Reshaping a nanobody against a Sel1 repeat protein

The surface this nanobody covers is a pair of helical stretches and the short loop between them, where hydrophobic side chains lie among charged and polar ones. It belongs to a Sel1 domain repeat-containing protein from Alkalilimnicola ehrlichii. Every structure and binding outcome here is computed, not measured.

The target sequence: MRAEAQEGNPDAQYALGYMYFNGQGVEPDLDEAMEWIRRAAEQGHRPALEALTQLAAIGARKPTTAEDRPQEPEDDATGS

The starting nanobody: QVQLQESGGGLVQAGGSLRLSCAASGSISSFNNLGWYRQAPGKQRELVAVIVGSMLIYADSVKGRFTISRDNAKNTVYLQMDSLRPEDTAVYYCNAERILRGIEEYWGQGTQVTVSS

Computed backbone of the complex, before any changes:
């Protein structure tokens, strides 16, 4: 699988990215997962592009990228 | 329902440039995926360039020649096509995708780009 992905097979690239995303047989590594999925998407691999789109949607919800999450203060006026 | 309308296609000589526009009938700022695909006669539709969040994804065949961009204030996505080749001849489709409860996907009708040698 890794050799096929390194040779440019988009199905193998997507599968390898999925393994890194879920930690299947490797330590989970989101950066490595994203890079393999991106390579597959650049070849028009539809499941890879959809995975990137869904991951971008999660990021757009303002995840705690620098911190786990903002604390909710008792008198927070965020919605007022 | 968002409607997408492409413009800017046409006939151009090899080595020339074209700029495609995709005007949306509503806000594009909420879309997770905005981009361009193309379909040549007898071939399957293929990715050209897509904006995915903050990432720009280009097909290897167009890297360095095509540039995708967006103007949220005008609800428009652009594809600048430079150094055009005859193999770039295709119908170019605008695509937008938004994830809410499921995937909302929208396509334009397409604009023909023909590159003569």
């Amino acid at each position: 699988m890794r050799a096929e992905a390194q040779e440019g097979n988009p199905d193998a690239q997507y599968a390898l990215g999925y393994m890194y995303f879920n930690g299947q047989g490797v330590e989970p590594d989101l950066d490595e997962a994203m890079e393999w999925i991106r390579r597959a998407a650049e070849q028009g691999h539809r499941p890879a592009l959809e995975a990137l789109t869904q991951l971008a949607a999660i990021g757009a919800r303002k995840p705690t990228t620098a911190e786990d999450r903002p604390q909710e203060p008792e008198d927070d006026a965020t919605g007022s | 329902q968002v409607q997408l309308q492409e413009s800017g296609g046409g006939l151009v000589q090899a080595g020339g440039s074209l700029r495609l526009s995709c005007a949306a009938s509503g806000s594009i700022s909420s879309f997770n995926n905005l981009g361009w695909y193309r379909q040549a006669p007898g071939k399957q539709r293929e990715l050209v360039a897509v904006i995915v969040g903050s990432m720009l994804i280009y097909a290897d065949s167009v890297k360095g020649r095509f540039t995708i961009s967006r103007d949220n204030a005008k609800n428009t996505v652009y594809l600048q096509m430079d150094s055009l080749r005859p193999e770039d001849t295709a119908v170019y489709y605008c695509n937008a995708e938004r994830i809410l409860r499921g995937i909302e996907e929208y396509w334009g009708q397409g604009t023909q780009v023909t590159v003569s040698s």

Residues are numbered sequentially along each chain, not by an antibody scheme. At the start, the binder's CDR2 loop lies across target M34, R38, E42 and L52, while CDR1 and CDR3 gather around target T53 and A57. Each variant is one mutation away from the current lead, the best design so far.

We begin with V52D in CDR2, where the binder's valine rests against target L52. Computationally, this variant binds unfavorably compared with the starting design, so it is dropped. No reliable pose emerges for it. A likely reason is that aspartate must give up water to sit beside a leucine, which offers its charge nothing in return.

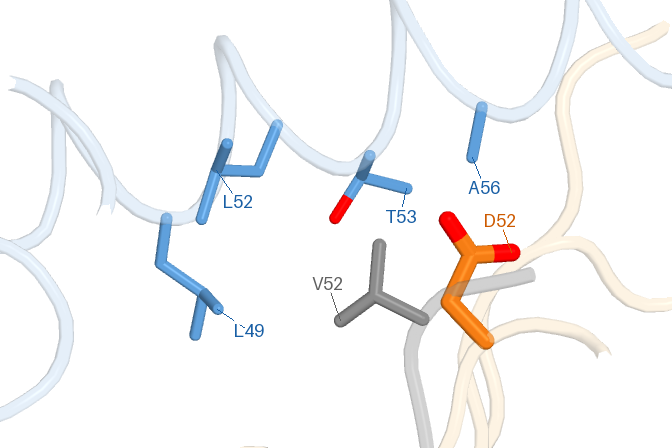
V52D overlaid on the starting pose near target L49, L52, T53 and A56, with the old side chain gray, the new one orange and target residues blue. Here and below, any dashes link polar atoms that lie close in one sampled model; the text goes by what most predictions agree on, which may be fewer bonds.

In CDR3, E97P replaces a glutamate that sits close to another negative charge, target E50. The predicted outcome is a loss of binding, and the starting design stays. The model cannot place this variant with confidence. Proline removes the like charge, but it also restricts the backbone and lacks an amide hydrogen, which may disturb the base of the loop.

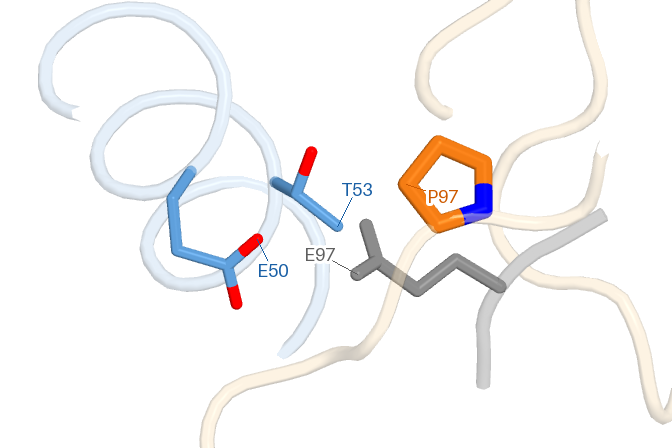
E97P near target E50 and T53, with the two designs overlaid.

Further along CDR3, I99H changes an isoleucine that lies against target T53, Q54 and A57. Swap it in and the nanobody ends up a stronger predicted binder, making this the current lead. The histidine packs only against T53, so the contacts alone do not explain the gain.

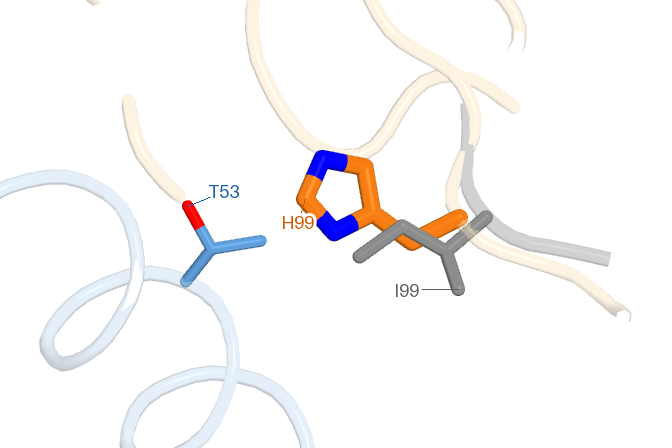
I99H beside target T53, with the two designs overlaid.

L56I rearranges a CDR2 leucine that just grazes target R38. In the model, this variant seems to bind less strongly than the current lead and is set aside. Its backbone forms a hydrogen bond to R38, but binder E97 is again close to target E50. That repulsion may contribute, or isoleucine's branch next to the backbone may suit the loop poorly.

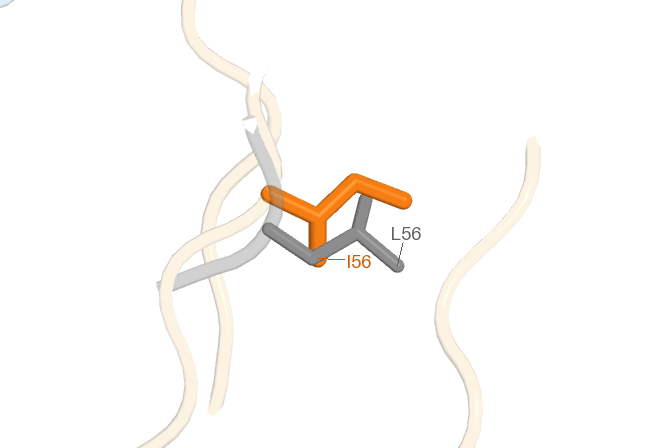
A close-up of L56I, with no target residue near enough to draw.

In CDR1, N32S shortens an asparagine that only brushes target T53. Computationally, the variant binds comparably to the current lead, which stays. Serine brushes T53 too, while the pose shifts and binder L47 meets target G44. Trading one small polar group for another at so light a contact probably matters little.

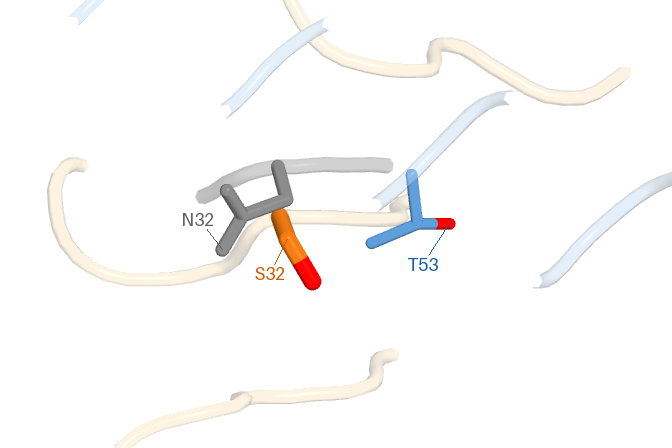
N32S beside target T53.

E97L puts a hydrophobic side chain in place of the binder's glutamate, which in the current lead makes glancing contact with target R46. The computed outcome is a loss of binding, and the mutation is not kept. There is no trustworthy pose to inspect. Together with the proline result, this suggests that simply removing the negative charge is not enough.

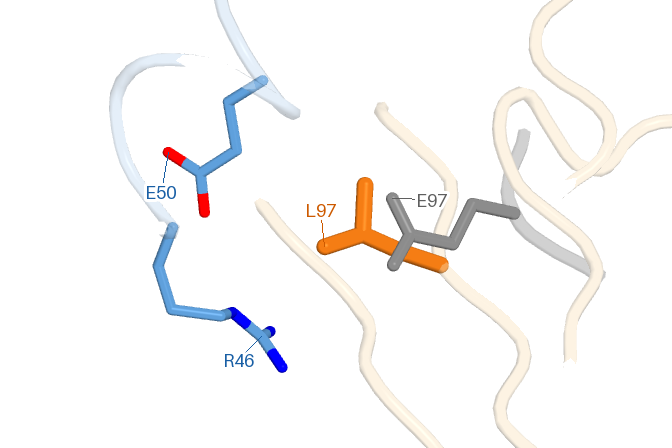
E97L near target R46 and E50.

S29K adds a positive charge in CDR1, at a serine with no consistent target contact. Swap it in and the nanobody is predicted to bind much like the current lead, so the serine stays. The lysine finds no lasting partner either. The target's acidic tail is nearby, but it is probably too mobile to hold a salt bridge here.

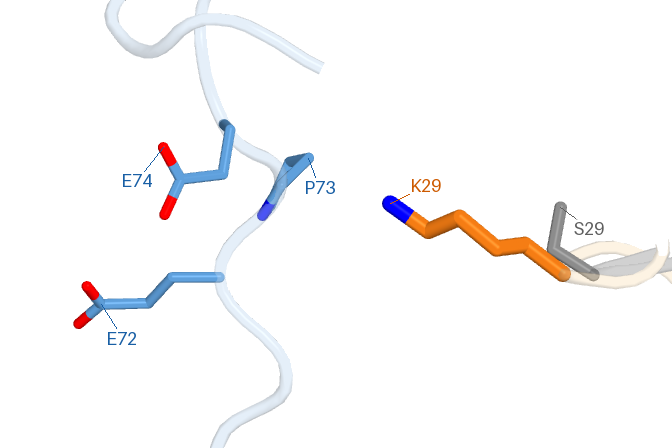
S29K with target E72, P73 and E74.

E97W brings a large aromatic ring to the binder position where glutamate skims target R46. This variant seems to bind more strongly than the current lead in the prediction, and takes its place. The tryptophan packs against target R46, L49, E50 and T53. Its broad, flat ring can plausibly cover both the leucine and the carbon-rich parts of the polar side chains, a span that leucine or proline could not manage.

The rest of the interface adjusts as well. Binder N32 picks up target A57, L47 picks up G44, and H99 reaches Q54. Meanwhile, binder M55 lets go of target M34 and L52, and I57 leaves R38.

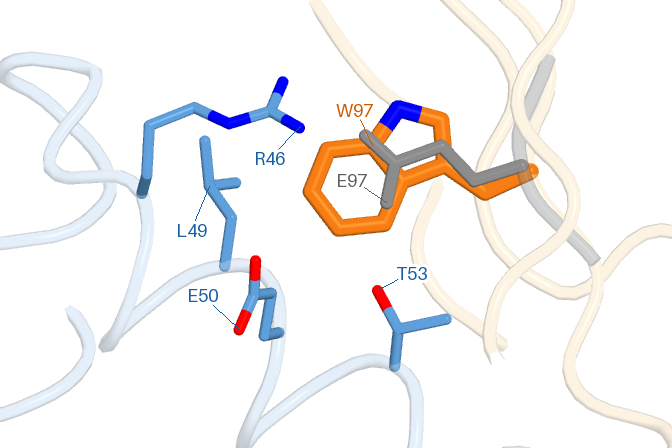
E97W among target R46, L49, E50 and T53, with the two designs overlaid.

Back in CDR1, N33S trims an asparagine that both hydrogen-bonds to target T53 and packs against it. Computationally, the variant binds unfavorably compared with the current lead, so N33 is retained. Serine holds no steady contact, presumably because it is too short to reach. Binder N32 and V52 settle against T53 instead, but the contacts from N32 to target A57 and from H99 to Q54 disappear.

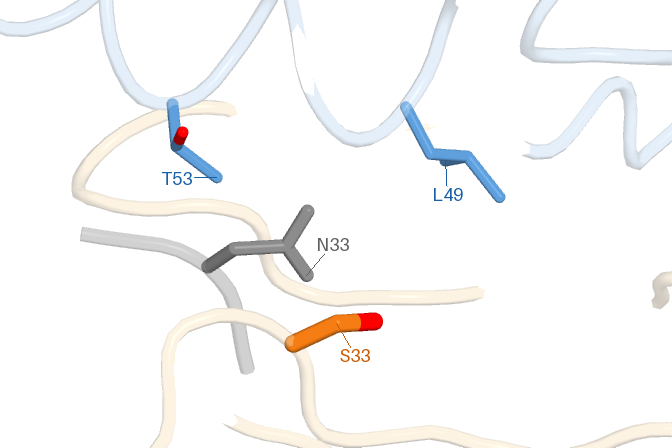
N33S near target L49 and T53.

V50G removes the side chain of a CDR2 valine that lightly touches target L49. The predicted outcome is a large loss of binding, and the valine stays. Glycine makes no stable contact, and the effects spread: binder L47 loses target L49 and meets E42, N33 stops packing against T53, and N32 moves from A57 to T53. The valine may matter mostly as a support for its neighbors.

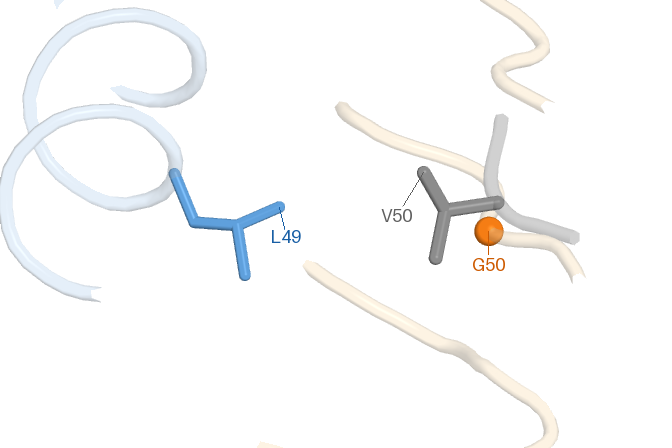
V50G beside target L49.

I57N puts a polar amide where a CDR2 isoleucine nestles against target A41 and E42. Swap it in and the nanobody ends up a far weaker predicted binder, so the current lead stands. The variant has no dependable pose. Alanine's methyl group and glutamate's carbon stem make a small hydrophobic patch, which asparagine probably covers poorly.

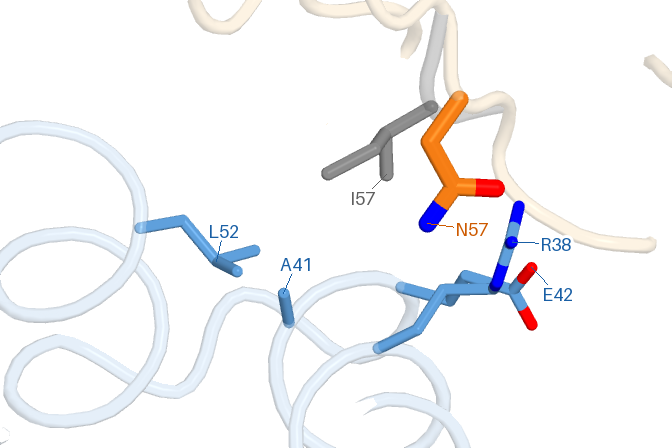
I57N near target R38, A41, E42 and L52, with the two designs overlaid.

Nearby, A59L enlarges a binder alanine that sits at the edge of contact with target E42. By the model, it seems to bind far less strongly than the current lead and is discarded. The leucine gains no steady contact, and binder I103 in CDR3 comes away from target E50. The extra bulk may nudge the whole binder, though the contacts do little to explain so large a drop.

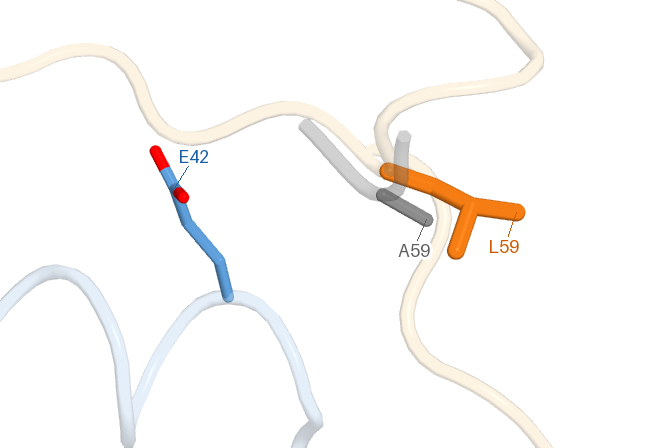
A59L beside target E42.

W97K exchanges the binder's tryptophan, spread over target R46, L49, E50 and T53, for a flexible, positively charged chain. Computationally, the variant compares very unfavorably with the current lead, and W97 remains. No convincing pose is found. Lysine could in principle pair with E50, but it would also sit near the positive R46 and give up the ring's broad surface.

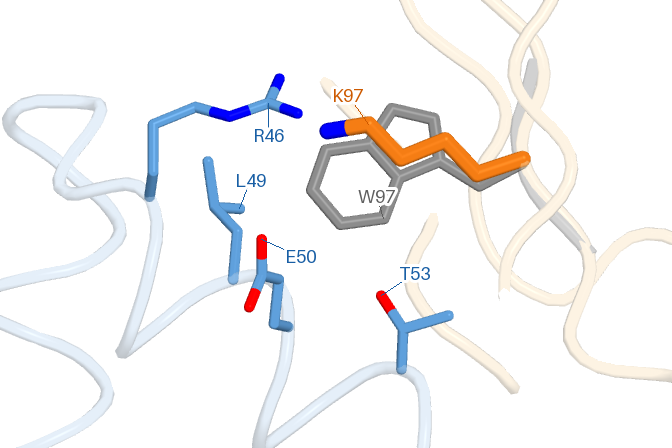
W97K among target R46, L49, E50 and T53, with the two designs overlaid.

V50I adds a single carbon to the binder valine at the fringe of target L49. The computed outcome is a large loss of binding, leaving the current lead unchanged. Isoleucine touches L49 just as lightly, and binder M55 regains target L52, so the contacts give no clear cause. With glycine also faring badly, the position may need a closely matched size.

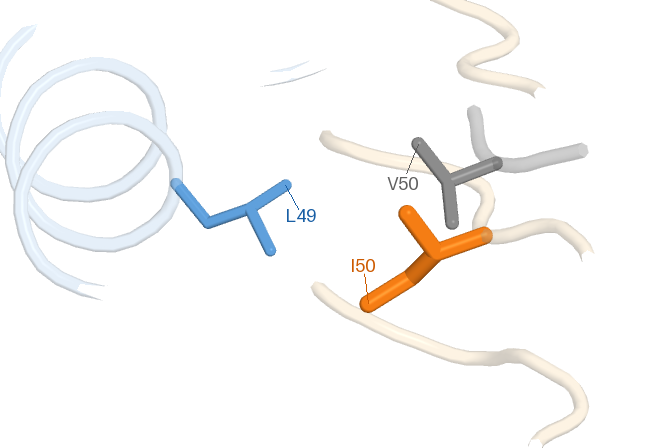
V50I beside target L49.

H99V places a small hydrophobic residue where the CDR3 histidine now leans on target Q54. Swap it in and the nanobody ends up a stronger predicted binder, so it becomes the current lead, with W97 carried along. The valine packs against target A57. Binder V52 gains target T53, M55 returns to L52, and I103 takes over Q54. A compact side chain may let the loops settle closer, though hydrophobicity alone cannot be the reason, since histidine earlier outdid isoleucine.

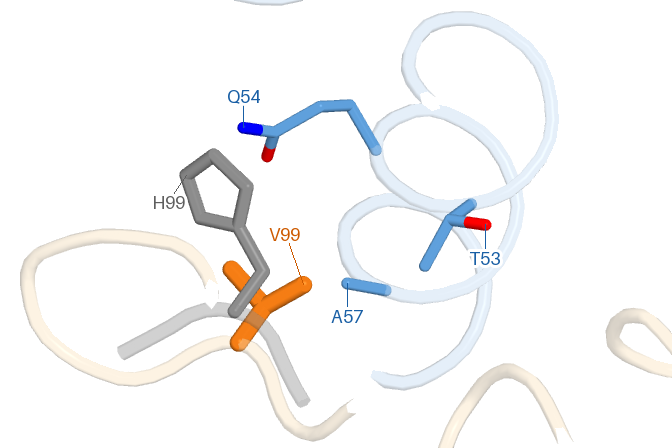
H99V near target T53, Q54 and A57.

L56R changes a CDR2 leucine whose backbone now hydrogen-bonds to target R38. The variant seems, in the model, to bind about as strongly as the current lead and is not adopted. Arginine keeps that bond and also packs against D76 in the target's tail, forming a salt bridge. However, binder V52 loses target T53 and I103 loses Q54. Those losses may cancel the gain, or an exposed salt bridge may simply be worth little.

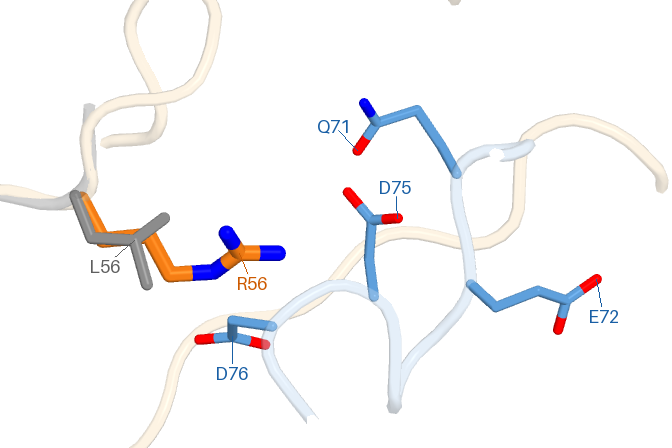
L56R near target Q71, E72, D75 and D76, with the two designs overlaid.

Y58F removes the hydroxyl from a CDR2 tyrosine that hardly meets target E42. Computationally, the variant binds comparably to the current lead, so the tyrosine stays. Phenylalanine makes the same faint contact, while binder I103 slips off target Q54. The hydroxyl appears to contribute little.

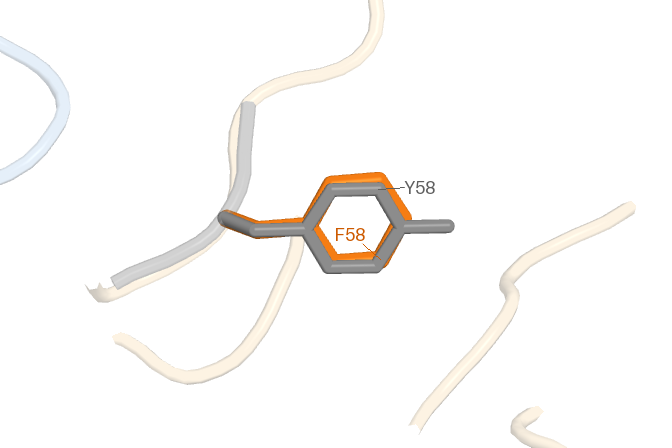
A close-up of Y58F, with no target residue near enough to draw.

The best design overall is E97W+I99V, with position 99 reached by way of histidine. It has a confidently modelled interface and is predicted to bind far better than the starting nanobody.

The final sequence: QVQLQESGGGLVQAGGSLRLSCAASGSISSFNNLGWYRQAPGKQRELVAVIVGSMLIYADSVKGRFTISRDNAKNTVYLQMDSLRPEDTAVYYCNAWRVLRGIEEYWGQGTQVTVSS

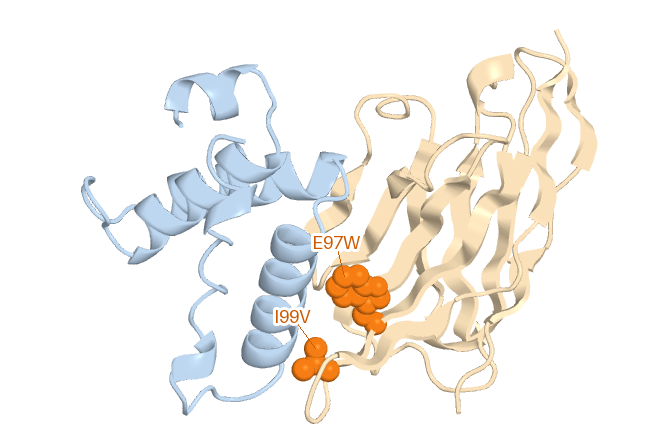
The final complex, with the target pale blue, the binder pale orange and the side chains changed by E97W+I99V as orange spheres.

What the predictions favor against this target is well-fitted packing along its helices. Binder position 97 wants a broad aromatic ring over target R46, L49, E50 and T53, and position 99 does best with a compact valine against A57. Hydrophobic side chains suit position 52, on target L52 and T53, and position 57, on A41 and E42. Asparagine at 33 supplies the hydrogen bond to T53. Around this core, binder L47, M55 and I103 add packing, while K63 and E105 form salt bridges with target E42 and R46, although these five were never varied.

The predictions argue against putting charge or polarity at binder positions 52 and 57, shortening N33, using isoleucine at 56, or using proline, leucine or lysine at 97. They also discourage resizing V50 or enlarging A59, however faint their contacts look. Positions 29, 32 and 58 tolerate the changes tried, and adding a positive charge near the target's acidic tail brings no predicted gain in binding.